The target is a DinB-like domain-containing protein from *Frankia* sp. QA3, and the binder is a 74-residue minibinder. Every structure and every verdict on binding below was computed with a model; nothing was measured at the bench.

Target sequence: MKRAQTEVEESTVEQQCSECDFDASAAGVTQVAADLGLVAGRIAEHLQALPADVVRHRPGPSTWSPIEYLGHLRESMAFHRWLVERATAEETPVIPAVDPDASVAAADYRNGDLADLLGQFERRVARLRETITQLDEGRSRRTIDLDGRVVSVALVARSALHECHHHDGDIVRAGQG
Starting binder sequence: MSEKEREGVEALYELIERLKRGEISYEEALIEFYRIMYAAADEENEYPIRTRLYYIAKSLGGEFLAYIKRRSRR

Predicted structure:
Amino acid sequence: MKRAQTEVEESTVEQQCSECDFDASAAGVTQVAADLGLVAGRIAEHLQALPADVVRHRPGPSTWSPIEYLGHLRESMAFHRWLVERATAEETPVIPAVDPDASVAAADYRNGDLADLLGQFERRVARLRETITQLDEGRSRRTIDLDGRVVSVALVARSALHECHHHDGDIVRAGQG
Amino acid sequence: MSEKEREGVEALYELIERLKRGEISYEEALIEFYRIMYAAADEENEYPIRTRLYYIAKSLGGEFLAYIKRRSRR
Repeated sequence: MKRAQTEVEESTVEQQCSECDFDASAAGVTQVAADLGLVAGRIAEHLQALPADVVRHRPGPSTWSPIEYLGHLRESMAFHRWLVERATAEETPVIPAVDPDASVAAADYRNGDLADLLGQFERRVARLRETITQLDEGRSRRTIDLDGRVVSVALVARSALHECHHHDGDIVRAGQG
Repeated sequence: MSEKEREGVEALYELIERLKRGEISYEEALIEFYRIMYAAADEENEYPIRTRLYYIAKSLGGEFLAYIKRRSRR
């Protein structure tokens, strides 16, 4: 018996991140939107508590400064929103890879304005939350081909939350060192 | 297409020619590629514009694309 040609293969993803203990397995899309708002608030609080020189300091040659993690998250929130919007408009669109190290390096966030970048991050989180809250079960099952890896919109939403949890931890650690 | 995006496309063609002539390394070209994408975009249209520029780069050079893909998987 032939396998249905429209059946989507989704990559196996760890439900718990070994580095940050993030566990997306229990979160539905509605809860993801709520949690995204909460973690974004924590990220802003952590960054605003740091001395100005600390916020721009790289603790080591292979580690971003807190403001660079913010810049990456700012990009990531818009990217995830775009993935969701593409998947609801097209059937399994192909999306090219992004190199976050190159993108962050090109943007030069260490010379950027912290308040401006925070404002951009918060606006992008709000727009992503709005997009996620409009998802129903059908739209959540739609897929994206991320450079050969097929993932669901539901996984994309959970991935955006994971990005924020993961890099909140990075920001705290980078601010300590 | 906006004027900023058109300028980005022109800059990308120039970047690829410099790379073909050996005037810059792949690492330098990668950073400049992202600078071109960043400069061409605006807050509302960032990823549509960056994706169009990515596809143009893909059409212009297989070896540079292979380098980009290898870097992005780390």

In the starting model, three binder helices covered a target surface made of helices and loops. Helix 2 of the binder lay along the target's A102 to A107, with Y34 hydrogen-bonding to the backbone of D99. Helix 3 supplied the centre: Y47, P48 and T51 sat around the target's W82, while E46 formed salt bridges with R74 and R124, and R50 paired with E75. In the loop before helix 3, E43 and E44 formed salt bridges with the target's R123 and R127. On helix 4, K69 reached D147 and R71 reached D99.

### Variant 1: E44Q/Y47L/T51Y

The likely effect of E44Q/Y47L/T51Y is that predicted binding gets much weaker. In the working design, binder E44 made a salt bridge with target R127, Y47 hydrogen-bonded to the backbone of E75 and covered A78, F79 and W82, and T51 touched W82 and P96. The model could not place the new side chains reliably, so their contacts can't be read. Glutamine has no charge to offer R127, and leucine has no hydroxyl for the E75 bond, but the three effects could not be separated. The starting design was kept.

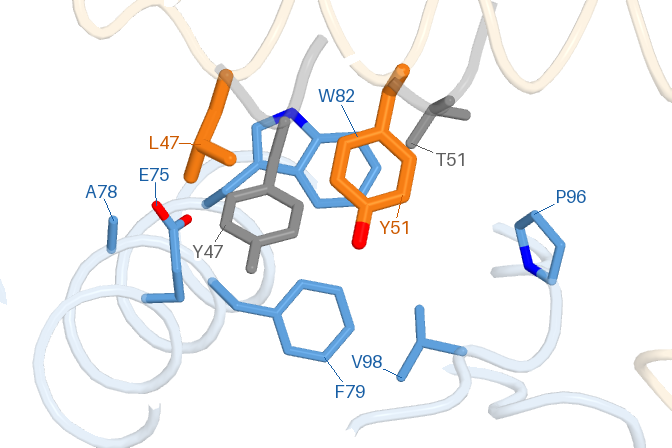
E44Q/Y47L/T51Y variant: close-up of Y47L and T51Y, with the old side chains in gray, the new ones in orange and target residues E75, A78, F79, W82, P96 and V98 in blue. Here and below, any dashes link polar atoms that lie close in one sampled model; the text counts only contacts that most of the models share.

### Variant 2: T51F

I'd call T51F a predicted winner for binding the target. T51, on helix 3, had been a small side chain against the target's W82 and P96. F51 kept both neighbours and added F79. A larger aromatic ring probably suited this greasy, aromatic patch better. Elsewhere, Y38 gained contact with Y109, while Y55 lost its hydrogen bond to the backbone of V94. T51F was carried forward into the working design.

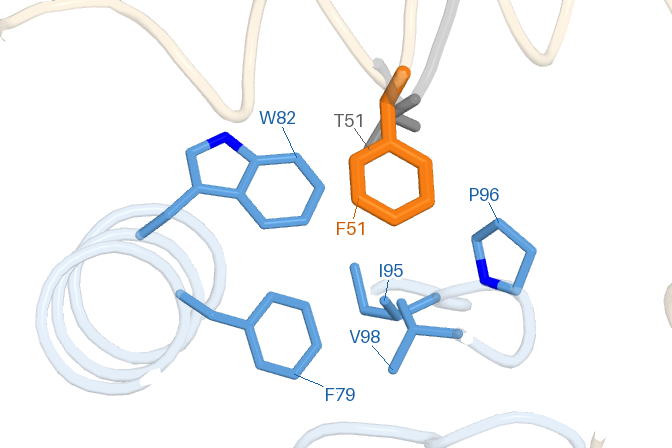
T51F beside target residues F79, W82, I95, P96 and V98.

### Variant 3: P48F

Should the binder carry P48F, its affinity for the target is predicted to fall. P48, on helix 3, rested against the target's W82, and F48 did the same, so the substitution gained no new partner. The one recorded loss was nearby, where the backbone of binder E43 no longer hydrogen-bonded to R124. That may have contributed, but the contacts offer no fuller explanation. P48 stayed.

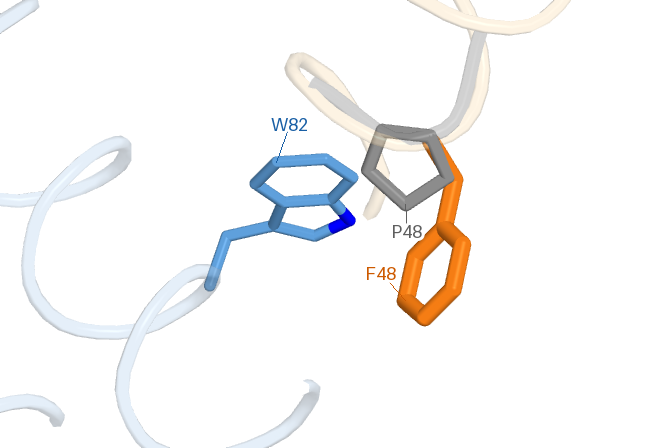
P48F beside target residue W82.

### Variant 4: Y38H

Provided Y38H is present, the binder's hold on the target is expected to tighten. Y38, on helix 2, had lain against the target's A107 and Y109. H38 gave up Y109 but touched A106 and A107, and it hydrogen-bonded to both the side chain and the backbone of S103. The likely gain was polar: a smaller ring that could still pack while bonding to a serine. Y38H joined T51F in the working design.

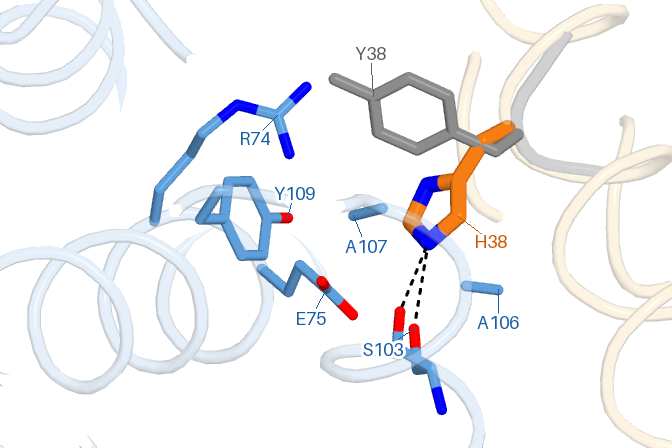
Y38H beside target residues R74, E75, S103, A106, A107 and Y109.

### Variant 5: S72A

The S72A variant binds the target about equally, probably. S72, near the end of helix 4, had made only slight contact with the target's A97 and V98. A72 sat more firmly against both. Swapping a hydroxyl for a methyl fits a nonpolar surface, but any benefit was too small to show in the prediction. The working design kept S72.

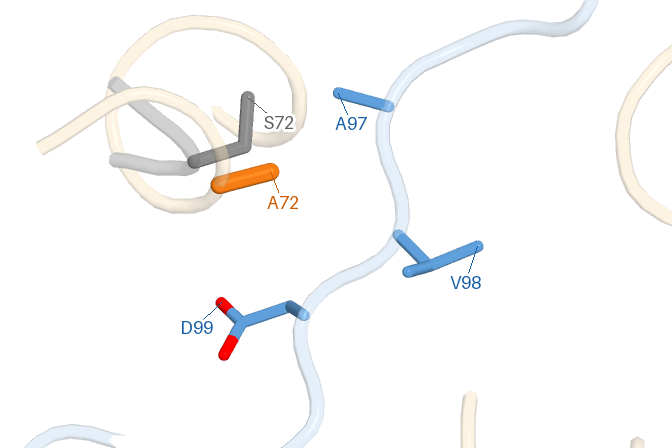
S72A beside target residues A97, V98 and D99.

### Variant 6: H38F/F51Q/K69R

The H38F/F51Q/K69R variant is predicted to show far weaker binding than the working design. F38 touched E75, S103, A106 and A107 but lost both hydrogen bonds to S103. Q51 left W82, keeping P96 and hydrogen-bonding to R86. R69 lost the salt bridge K69 had made with D147. Binder E46 also lost its bridge to R74, and R50 its hydrogen bond to S103. Losing polar bonds at 38 and an aromatic ring at 51 plausibly hurt, though the shares are unknown. None of the three was adopted.

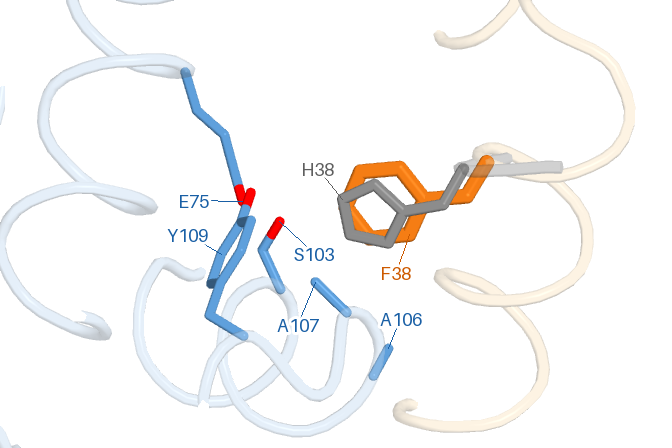
H38F/F51Q/K69R variant: close-up of H38F beside target residues E75, S103, A106, A107 and Y109.

### Variant 7: E46N

The likely effect of E46N is that predicted binding gets much weaker. E46, on helix 3, bridged the target's R74 and R124, although it also sat close to E75, which carries the same charge. N46 held no lasting contact. Binder R50 lost its salt bridge with E75 and its hydrogen bond to S103 as well. Because this was a single substitution, the drop belongs to position 46: a neutral side chain there probably could not replace the negative charge beside two arginines. E46 stayed.

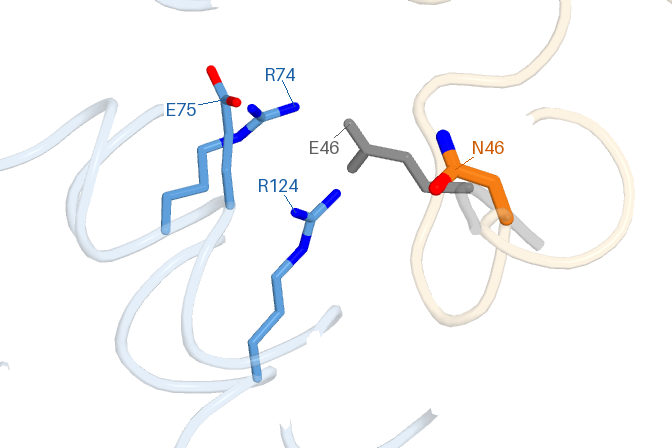
E46N beside target residues R74, E75 and R124.

### Variant 8: K69R

I'd call K69R neutral for binding the target, as far as the model can predict. K69, on helix 4, made a salt bridge with the target's D147, and R69 made the same one. Both side chains are long and positively charged, so the exchange probably preserved what mattered. The working design kept K69.

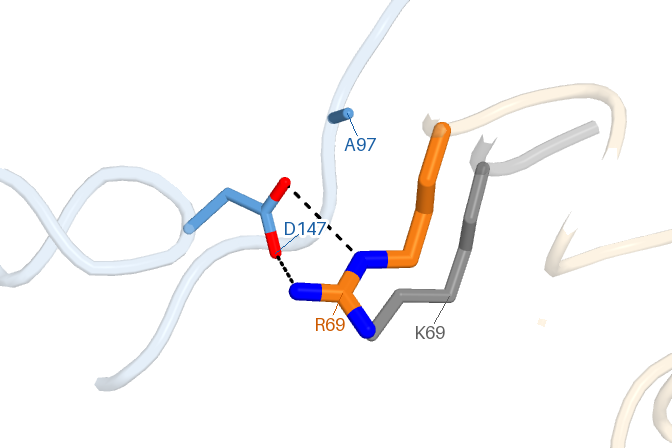
K69R beside target residues A97 and D147.

### Variant 9: P48R

Should the binder carry P48R, its affinity for the target is predicted to hold steady. R48 made only glancing contact with W82, where P48 had rested against it. Losing most of that contact cost nothing visible, which suggests that position 48 contributes little through W82. It also leaves the earlier drop with P48F only partly explained. P48 stayed.

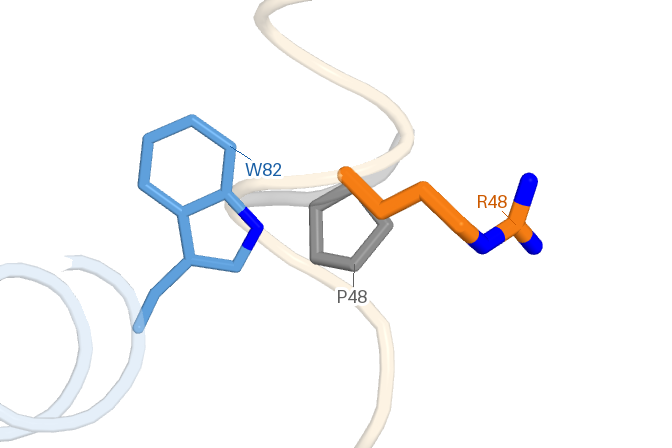
P48R beside target residue W82.

### Variant 10: Y54L

Provided Y54L is present, the binder's hold on the target is expected to stay as it was. Y54, on helix 3, lay against the target's P96, and L54 did too. Either side chain seems to offer enough nonpolar surface for a proline. The working design kept Y54.

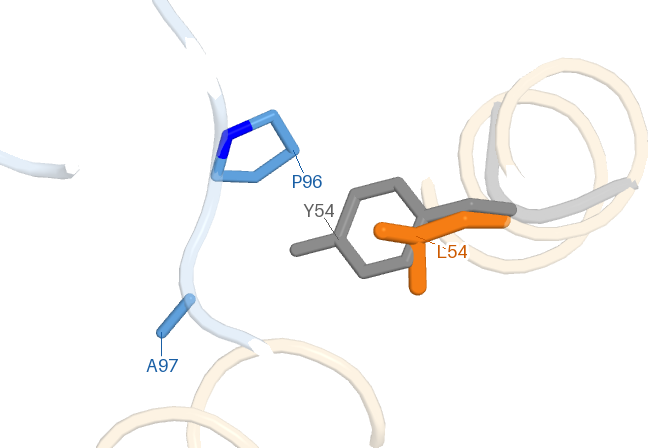
Y54L beside target residues P96 and A97.

### Variant 11: A41S/Y47W/G62P

The A41S/Y47W/G62P variant binds the target better, probably. Positions 41, in a loop, and 62, in helix 4, had no lasting target contact before or after. At 47, on helix 3, the tyrosine had been covering A78, F79 and W82. W47 kept those, added E75 and V98, and hydrogen-bonded to the backbone of E75. The larger aromatic side chain is the likeliest source of the gain, but the other two were never tested apart from it. All three substitutions entered the working design.

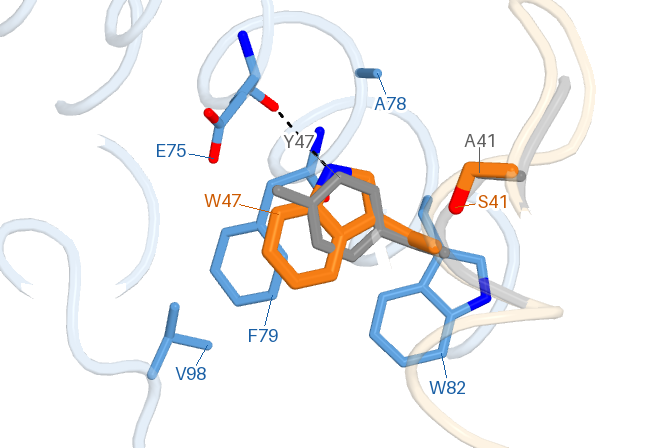
A41S/Y47W/G62P variant: close-up of Y47W and A41S, with target residues E75, A78, F79, W82 and V98.

### Variant 12: I31K/E46A/Y55H

The I31K/E46A/Y55H variant is expected to show far weaker binding than the working design. On helix 2, I31 had covered A102 and A106, while K31 only grazed A106. On helix 3, A46 lost the bridges to R74 and R124, and H55 lost Y55's contact with P96. Binder E43 also let go of R127. The missing charge at 46 is a likely contributor, given the result with E46N, but the others can't be cleared. All three were dropped.

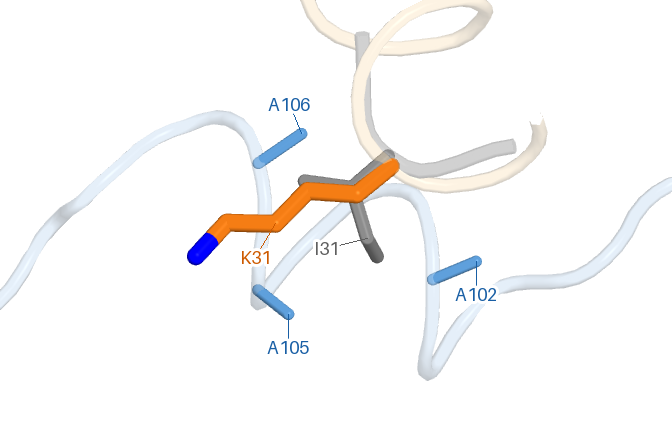
I31K/E46A/Y55H variant: close-up of I31K beside target residues A102, A105 and A106.

### Variant 13: I31V/Y34G/E43H

The likely effect of I31V/Y34G/E43H is that predicted binding gets much weaker. V31 lost contact with A102 and A106. G34, having no side chain, gave up Y34's hydrogen bond to the backbone of D99 and its packing against D99, A102 and S103. H43 lost E43's salt bridges with R123 and R127, though its backbone still hydrogen-bonded to R124. Contact was lost at all three sites, so the blame can't be divided. The working design was unchanged.

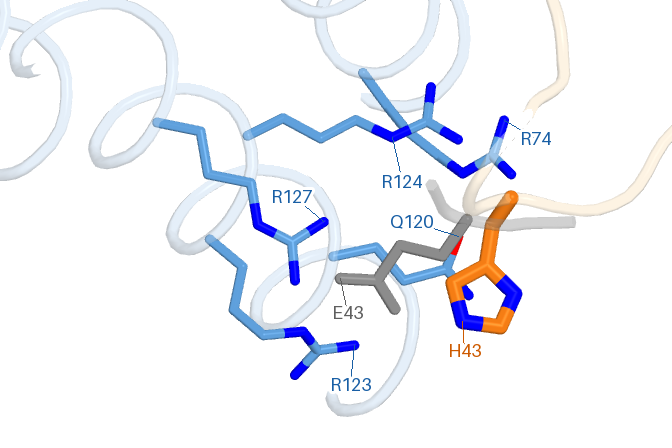
I31V/Y34G/E43H variant: close-up of E43H beside target residues R74, Q120, R123, R124 and R127.

### Variant 14: A29G/K69R/S72A

I'd call A29G/K69R/S72A a predicted winner for binding the target. Position 29, on helix 2, had no lasting target contact either way. In the current model K69 had only brushed D147, whereas R69 made a salt bridge with it. A72 settled against A97, V98 and D99, while I31 lost A102. K69R and S72A had each looked neutral alone in an earlier background, so the gain may depend on the combination or the changed background. All three were carried forward.

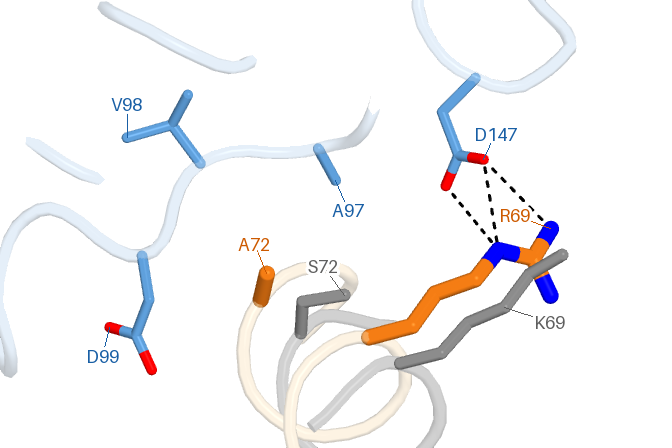
A29G/K69R/S72A variant: close-up of S72A and K69R, with target residues A97, V98, D99 and D147.

### Variant 15: R50Q/R71W/A72V

Should the binder carry R50Q/R71W/A72V, its affinity for the target is predicted to fall sharply. R50, on helix 3, had made a salt bridge with E75 and a hydrogen bond to S103, and Q50 kept neither. W71 touched D99 as lightly as R71 had, and V72 held the same three neighbours as A72. The lost charge at 50 is the likeliest cause, though it was not tested alone. None was adopted.

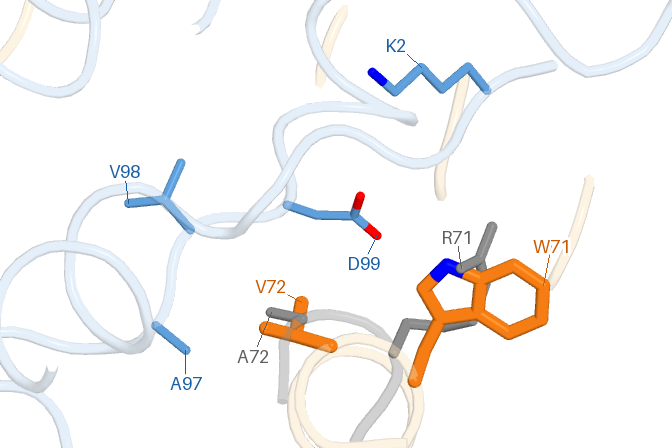
R50Q/R71W/A72V variant: close-up of A72V and R71W, with target residues K2, A97, V98 and D99.

### The final design

The best design was therefore the one from variant 14, carrying A29G, Y38H, A41S, Y47W, T51F, G62P, K69R and S72A. It is predicted to bind far better than the start.

Final binder sequence: MSEKEREGVEALYELIERLKRGEISYEEGLIEFYRIMHAASDEENEWPIRFRLYYIAKSLGPEFLAYIRRRARR

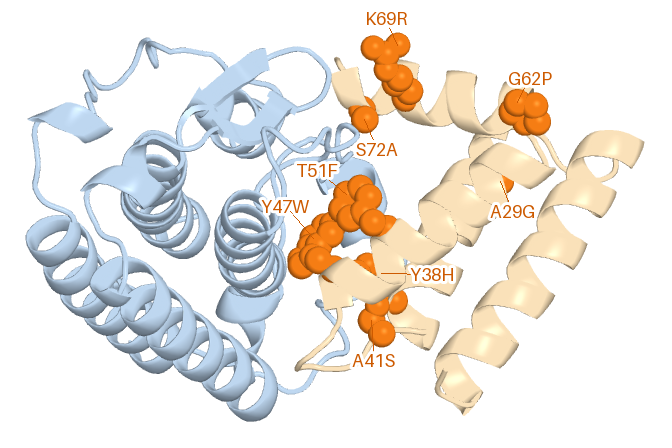
The whole final complex, with the target in pale blue, the binder in pale orange and the side chains that differ from the start as orange spheres.

### What this target wants from a binder

The predictions favor a helix 3 that presents large aromatics to the target's F79, W82 and P96. Phenylalanine at 51 is the best supported, since it won alone; tryptophan at 47 is promising but arrived with two other substitutions. Position 54 seems to need only a nonpolar surface, as tyrosine and leucine were predicted to do equally well.

Around that core, charge should be matched. Glutamate at 46, facing R74 and R124, has the clearest support, because asparagine alone was predicted to be far worse. Arginine at 50, facing E75, and glutamate at 43, facing R123, look valuable, but their replacements were tested only in groups. At 69, either lysine or arginine can serve D147.

On helix 2, histidine at 38 suits S103, while isoleucine at 31 and tyrosine at 34 are sensible to keep, with less certainty. Alanine at 72 fits its nonpolar neighbours but showed no benefit alone.

The predictions advise against neutralizing the charge at 46 and against phenylalanine at 48, where proline and arginine were equivalent. They also urge caution about trading the aromatics at 47 and 51 for smaller or polar side chains.